Nanobody variants against an MmcQ/YjbR family DNA-binding protein

Target, an MmcQ/YjbR family protein from Pseudomonadota: MITRSEIFDYAEKKFDAKPDYPFEKFPHYAVLRHSDDDRWFGLVMDVAKDKLGLDGEGTVEVIDIKCHPQKVDDLKSKPGFRPAYHMNKEHWLTVVLDGSVSKDELFALLDESYELTK

Starting nanobody: EVQLVESGGRLVRTGGSLRLSCAASGSISDINLMGWFRQAPGKEREVVALIFIADGDTWHADFVKGRFTISRDNAKNTVYLQMNSLKPEDTAVYYCAAFDFDRFKYYWGQGTQVTVSS

A model of the two together, with the target as the first chain:
Amino acid sequence: MITRSEIFDYAEKKFDAKPDYPFEKFPHYAVLRHSDDDRWFGLVMDVAKDKLGLDGEGTVEVIDIKCHPQKVDDLKSKPGFRPAYHMNKEHWLTVVLDGSVSKDELFALLDESYELTK
Amino acid sequence: EVQLVESGGRLVRTGGSLRLSCAASGSISDINLMGWFRQAPGKEREVVALIFIADGDTWHADFVKGRFTISRDNAKNTVYLQMNSLKPEDTAVYYCAAFDFDRFKYYWGQGTQVTVSS
């Protein structure tokens, strides 16, 4: 099961991007942004499971990534994916960090998000 | 560019109610978060309530919890603040704000005056 720390390590190594926490009222929301401008390519959050239509109590870690609209439509109802939480639902997709999506698949999606936000 | 126009501020008696409106126009498809802030004379601007546009999740400051409710009408691109059980300390200029997370841009309205008399 991939963790936010592993995502941050990957983003730093591959993109020279470090997380920052711009929301005082939502202190656990972490943003991954391009180092040469302020554009976001990832938003990591802890989200109540019922907000995502998931069974069980408590929260789960998620990451929102930018995605082509057709790919959003293809994936948003599959295991480990949800319509974007908080972000635009046409162009962003929520990945649930519960083990349903492999590390390799997540990193491929994150790479794509980085390229789409250039 | 996003333009925000507040309305609804006026003089009311302690215990009264008001509904503030904030109409958003322009390049609003990228706006992720809207909210209400207030600034009393001689004080810093403070956050009152926030709403995530895509999913309708809300946050309210403790000092207004149970009395004020933020809501939205996405068809009209309008956010509301229902203010009940008003107190003299609620007297302030109320500002609408909008946030573009992707670009880290903040937009502010002109403000609307709320005055609560004893």

The site consists mostly of target loops, including Phe23 to Phe26, Asp38 to Trp40 and Tyr85 to Lys89. Numbering is sequential along each chain, not by an antibody scheme. All structures and binding effects here are computed rather than measured. Every replacement is made in the nanobody, using the best design so far as the template.

Q: Evaluate threonine in place of Asp102 with proline in place of Phe104: better binder, worse binder, or equivalent?

A: About equivalent in the prediction, so the template stays. In CDR3, position 102 loses its backbone hydrogen bond with target Trp40, and proline keeps the contact with target Arg33 but not those with Pro22 and Trp40. The contacts do not explain why this costs so little.

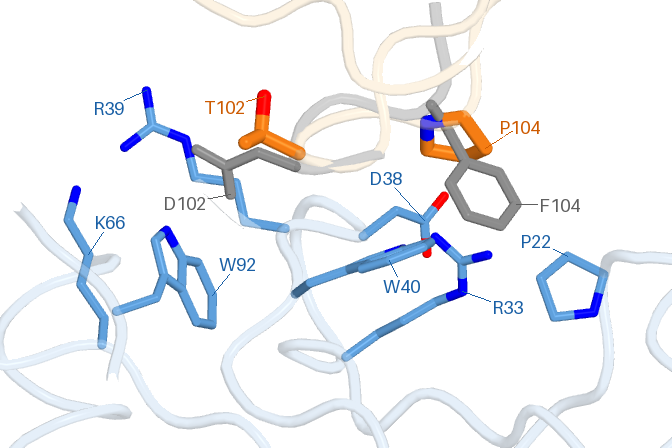
Thr102 and Pro104 near target Arg33, Arg39 and Trp40, with old side chains gray, new ones orange and target residues blue. Here and below, any dashes link polar atoms that lie close in one sampled model; a bond that most other predictions lack is treated as absent in the text.

Q: Is phenylalanine in place of Asp102 deleterious to binding?

A: No, it is predicted to be neutral and is not kept. The backbone bond with target Trp40 survives, and the ring rests against target Arg39 and Thr117. Binder Phe104 loses contact with Trp40, perhaps offsetting that packing.

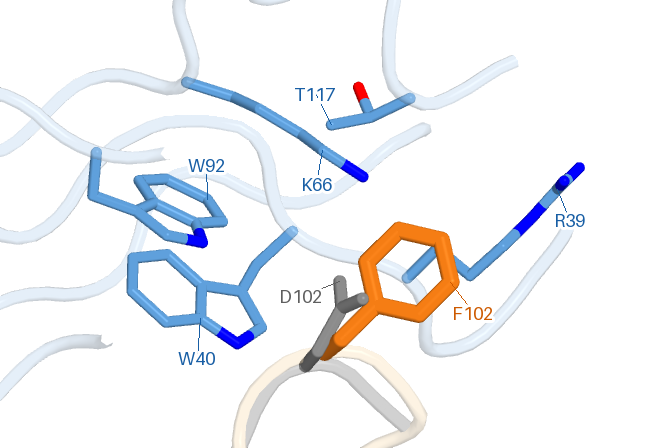
Phe102 near target Arg39, Trp40 and Thr117.

Q: With lysine in place of Arg103, does the binder hold the target less tightly?

A: No, the modelled hold is about equal, and arginine stays. This CDR3 arginine lies near the like-charged target Arg39. Lysine is also positive and finds no lasting partner.

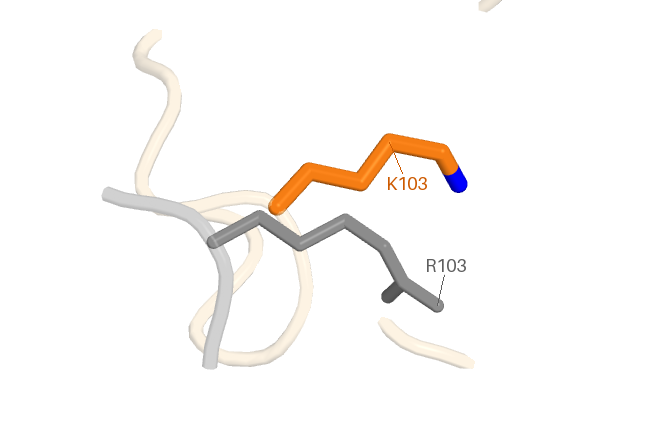
Lys103, with no target residue close enough to draw.

Q: Does binding go down with threonine in place of Asp57 and aspartate in place of Trp59?

A: Yes, predicted binding goes down. In the template's CDR2, Asp57 forms a salt bridge with target Lys51 and a hydrogen bond to Tyr85, while Trp59 lies against target Lys25 and Phe26. The variant cannot be placed reliably, so the loss of these contacts is only a likely cause.

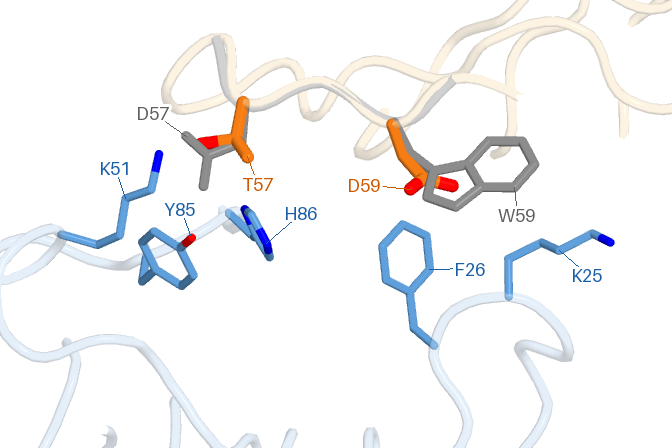
Thr57 and Asp59, laid onto the template's pose, near target Lys25, Phe26, Lys51 and Tyr85.

Q: Does serine in place of Asp57, with tryptophan in place of Phe101, give stronger binding than the template's?

A: No, computed binding weakens, and the binder's placement is uncertain. Phe101 in CDR3 ordinarily nestles among target Phe23, Trp40 and Met87. Tryptophan may be too bulky there, and serine cannot form a salt bridge, so either could be responsible.

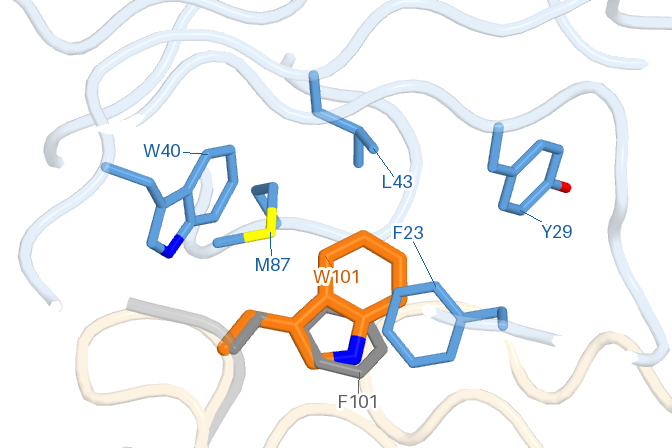
Trp101 near target Phe23, Trp40 and Met87.

Q: Gain, loss or no change from serine in place of Phe52?

A: A predicted loss. Phe52 in CDR2 presses against target Phe26 and His86. No dependable structure emerges for the variant, but small, polar serine presumably cannot supply the packing of a ring.

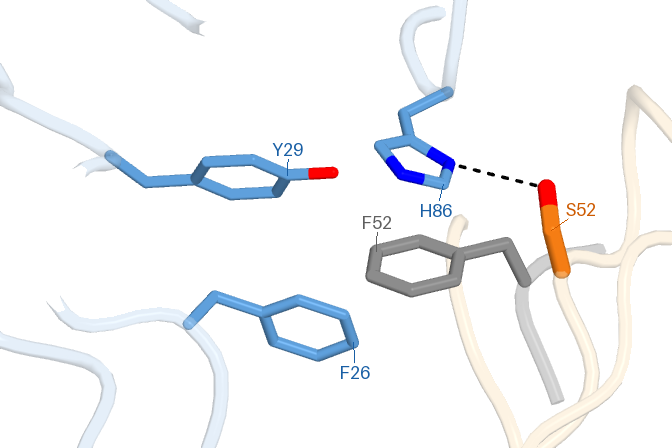
Ser52 near target Phe26, Tyr29 and His86.

Q: Evaluate arginine in place of Phe52 with glutamate in place of Asp57: better, worse or equivalent?

A: A far worse binder by prediction, with no trustworthy pose. Arginine puts a charge where a ring met target Phe26 and His86, and glutamate lengthens the acid facing target Lys51. Either may fit poorly.

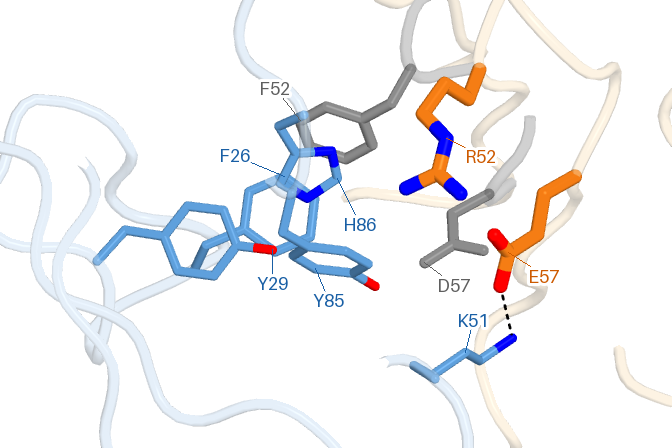
Arg52 and Glu57 near target Phe26, Lys51 and His86.

Q: Is phenylalanine in place of Ala54, with glutamate in place of Asp102, deleterious to binding?

A: No, it is predicted to be highly advantageous and becomes the template. Ala54 in CDR2 only grazes the target, whereas phenylalanine covers target His86, Met87 and Asn88. Glu102 keeps the backbone bond with target Trp40 and, probably through its longer reach, adds salt bridges to Arg39 and Lys66 and contact with Trp92. Binder Asn32 also gains a hydrogen bond to the target His86 backbone. The credit cannot be divided between the replacements.

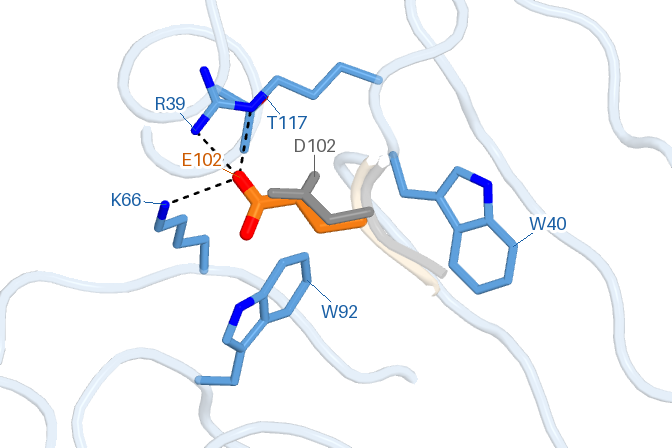
Glu102 near target Arg39, Trp40, Lys66 and Trp92.

Q: With leucine in place of Phe99, does the binder's grip loosen?

A: No, the expected grip is much the same, and Phe99 stays. This CDR3 ring touches target Phe23 and Trp40, while leucine reaches only Phe23, suggesting that its Trp40 contact matters little.

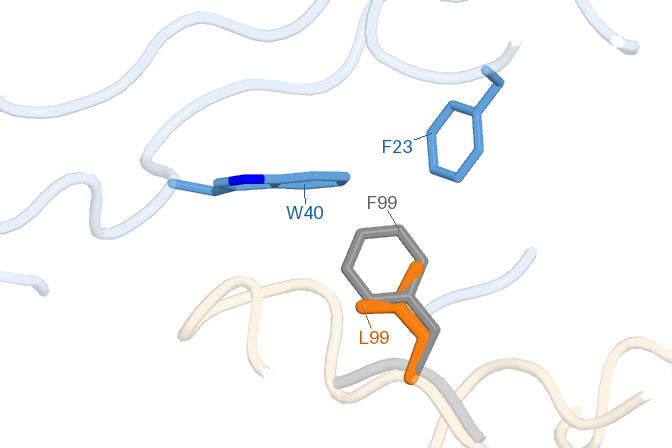
Leu99 near target Phe23 and Trp40.

Q: Does binding fall with glutamate in place of Asp100?

A: No, predicted binding rises, and this becomes the template. Neither acid at this CDR3 position makes a persistent target contact. Binder Phe104 gains a contact with target Asp38, so the effect may be indirect, but its cause is unclear.

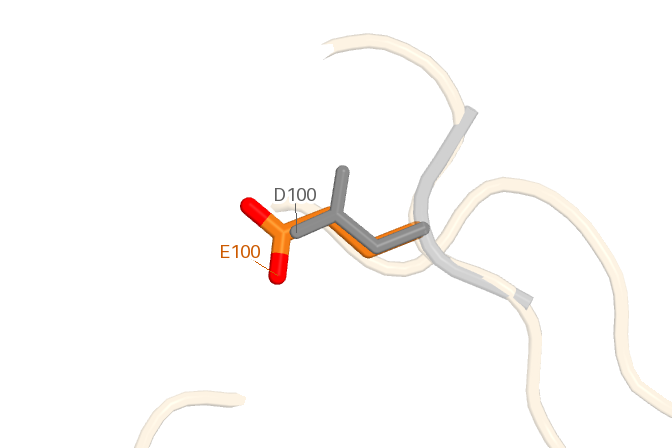
Glu100, with no target residue close enough to draw.

Q: Does tyrosine in place of both Asn32 and Phe101 strengthen binding?

A: No, modelled binding weakens greatly. Tyr32 in CDR1 trades the hydrogen bond to the target His86 backbone for packing that includes target Phe23, Trp40, Leu43 and Met87. Those were Phe101's partners, and Tyr101 retains only Trp40. Binder Glu102 also loses its backbone bond. The two rings may compete for one hollow.

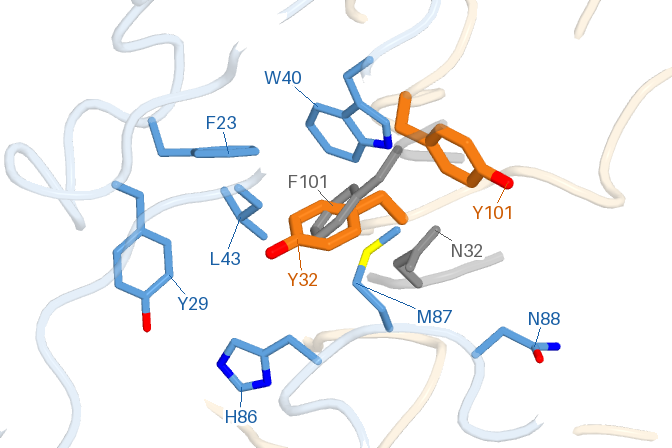
Tyr32 and Tyr101 near target Phe23, Trp40, His86 and Met87.

Q: Gain, loss or no change from histidine in place of Phe52 and tyrosine in place of Asp55?

A: A large predicted loss, with the pose left unresolved. Asp55 in the template's CDR2 hydrogen-bonds to both the backbone and side chain of target His86. Bulky tyrosine probably cannot do this, and histidine offers target Phe26 a more polar ring.

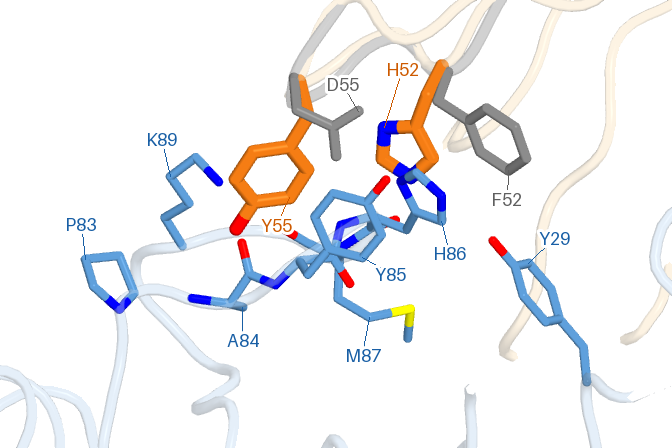
His52 and Tyr55, laid onto the template's pose, near target Tyr29, Tyr85 and His86.

Q: Evaluate phenylalanine in place of Asn32 with tryptophan in place of Phe54: better, worse or equivalent?

A: Far worse, as computed. Trp54 meets the same target residues as Phe54. Phe32 gives up the hydrogen bond and moves onto the patch used by binder Phe101, which loses target Phe23. The resemblance to Tyr32 suggests crowding, though neither design isolates position 32.

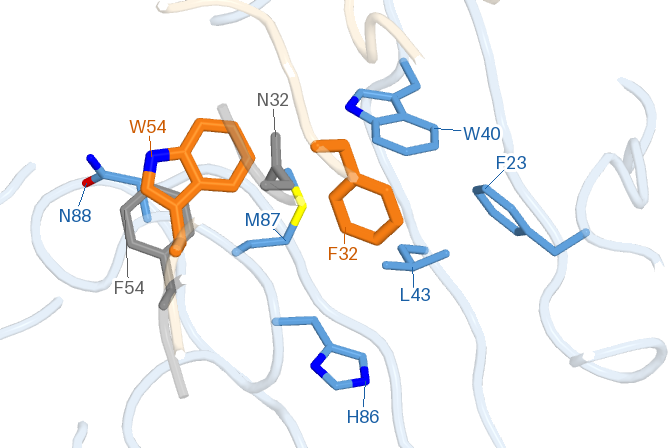
Phe32 and Trp54 near target Phe23, His86, Met87 and Asn88.

Q: Is aspartate in place of Phe104, with lysine in place of Tyr106, deleterious to binding?

A: No, this CDR3 pair is predicted to be advantageous and joins the template. Asp104 exchanges ring packing for a salt bridge with target Arg33 and a hydrogen bond to Trp40. These may outweigh the nearby negative charge of target Asp38 and packing lost by binder Phe99 and Phe101. Position 106 has no stable contact before or after, but could still contribute.

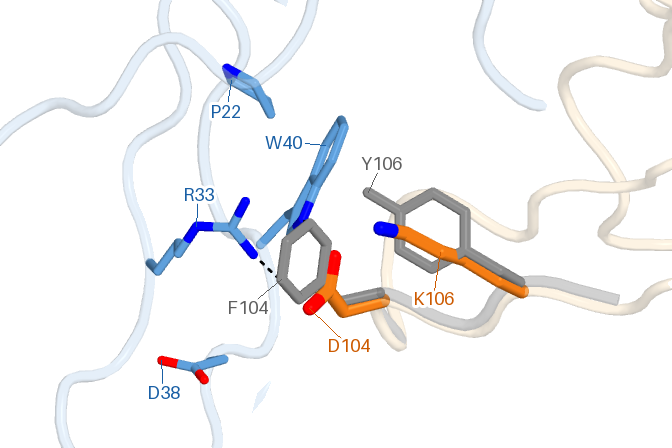
Asp104 and Lys106, with target Arg33, Asp38 and Trp40.

Q: With glutamine in place of Phe52 and serine in place of Asp55, does the binder hold less tightly?

A: Yes, much less tightly in the prediction. Gln52 touches target His86 but not Phe26, and Ser55 loses the hydrogen bonds to His86. Binder Asp57 and framework Val47 also lose packing, suggesting that this whole side loosens.

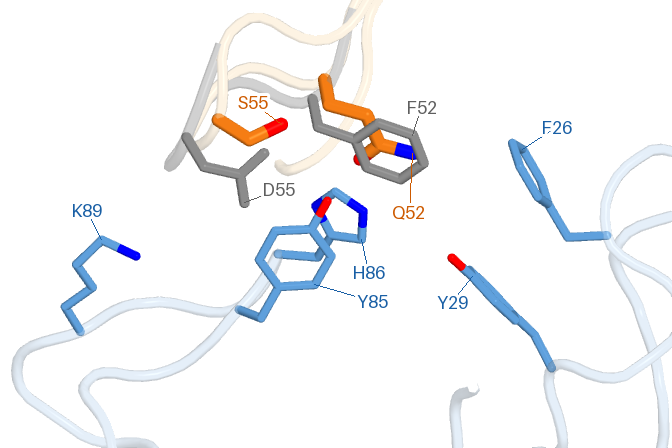
Gln52 and Ser55 near target Phe26, Tyr85 and His86.

Q: Does binding go down with isoleucine in place of Asp55 and glutamate in place of Asp104?

A: Yes, computed binding drops steeply. Glu104 keeps the bonds to target Arg33 and Trp40. Ile55 still lies against target Tyr85 and His86, but its side chain cannot hydrogen-bond, making it the likelier, though unproven, cause.

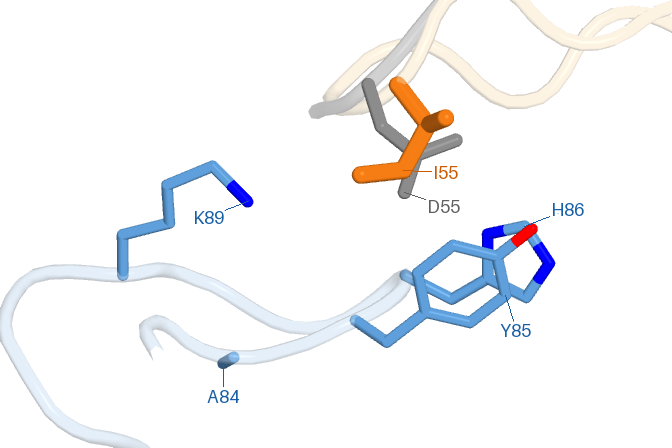
Ile55 near target Tyr85 and His86.

Q: Does tryptophan in place of Asp104 give stronger binding than the template's?

A: No, predicted binding roughly matches, and Asp104 stays. Tryptophan gives up the salt bridge and hydrogen bond but spreads over target Pro22, Phe23 and Trp40, apparently an even trade.

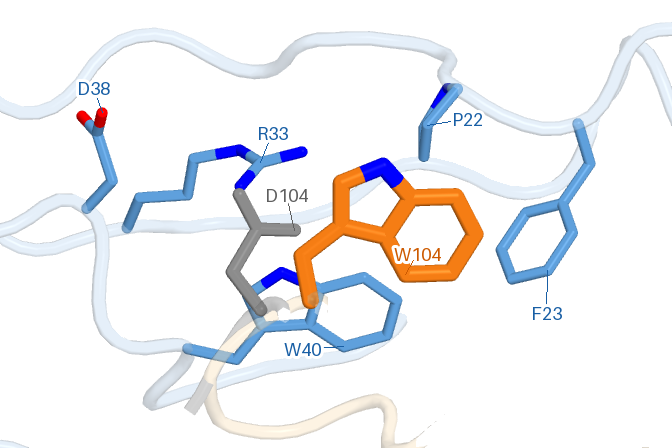
Trp104 near target Pro22, Phe23, Arg33 and Trp40.

Q: Gain, loss or no change from isoleucine in place of Asn32 and leucine in place of Glu102?

A: A large predicted loss. Ile32 swaps its hydrogen bond for contact with target Phe23, Trp40 and Met87. Leu102 loses the salt bridges to target Arg39 and Lys66 and the backbone bond with Trp40. The new nonpolar contacts seem a poor substitute.

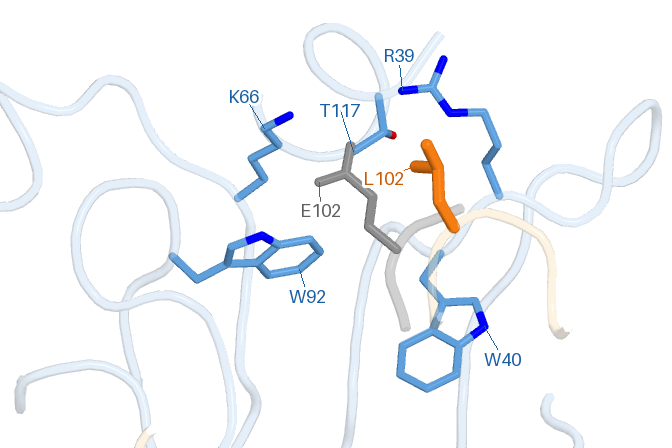
Leu102 near target Arg39, Trp40 and Lys66.

The best design overall carries Phe54, Glu100, Glu102, Asp104 and Lys106. It has a confidently modelled interface and is predicted to bind far better than the starting nanobody.

Its sequence: EVQLVESGGRLVRTGGSLRLSCAASGSISDINLMGWFRQAPGKEREVVALIFIFDGDTWHADFVKGRFTISRDNAKNTVYLQMNSLKPEDTAVYYCAAFEFERDKKYWGQGTQVTVSS

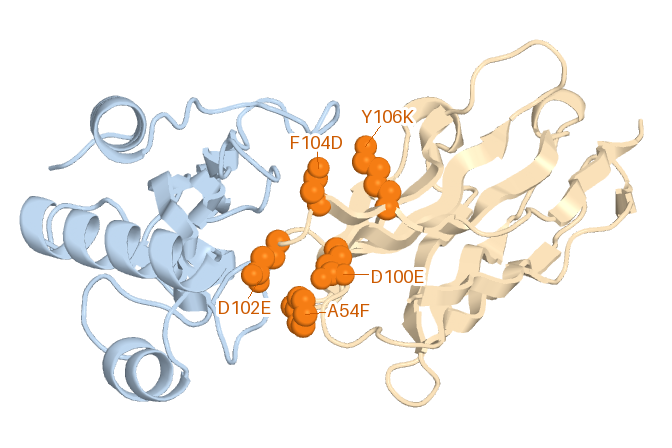
The whole final complex, target pale blue and binder pale orange, with side chains that differ from the start as orange spheres.

Around target His86, the predictions favor rings combined with short polar side chains: binder Phe52 and Phe54 for packing, and Asp55 and Asn32 for hydrogen bonds. Nearby, they favor keeping Asp57 opposite target Lys51 and Trp59 against target Lys25 and Phe26.

Around target Trp40, they favor binder Phe101 on the nonpolar patch and Glu102 reaching target Arg39 and Lys66. Position 104 does about equally well with aspartate or tryptophan, positions 99 and 103 tolerate the conservative replacements tried, and glutamate is preferred to aspartate at 100 for no evident reason.

The predictions disfavor polar or charged residues at 52, giving up aspartate at 55 or 57, larger rings at 101, and bulky hydrophobic residues at 32. Except for serine at 52, these cautions rest on paired replacements, so each position's share is uncertain.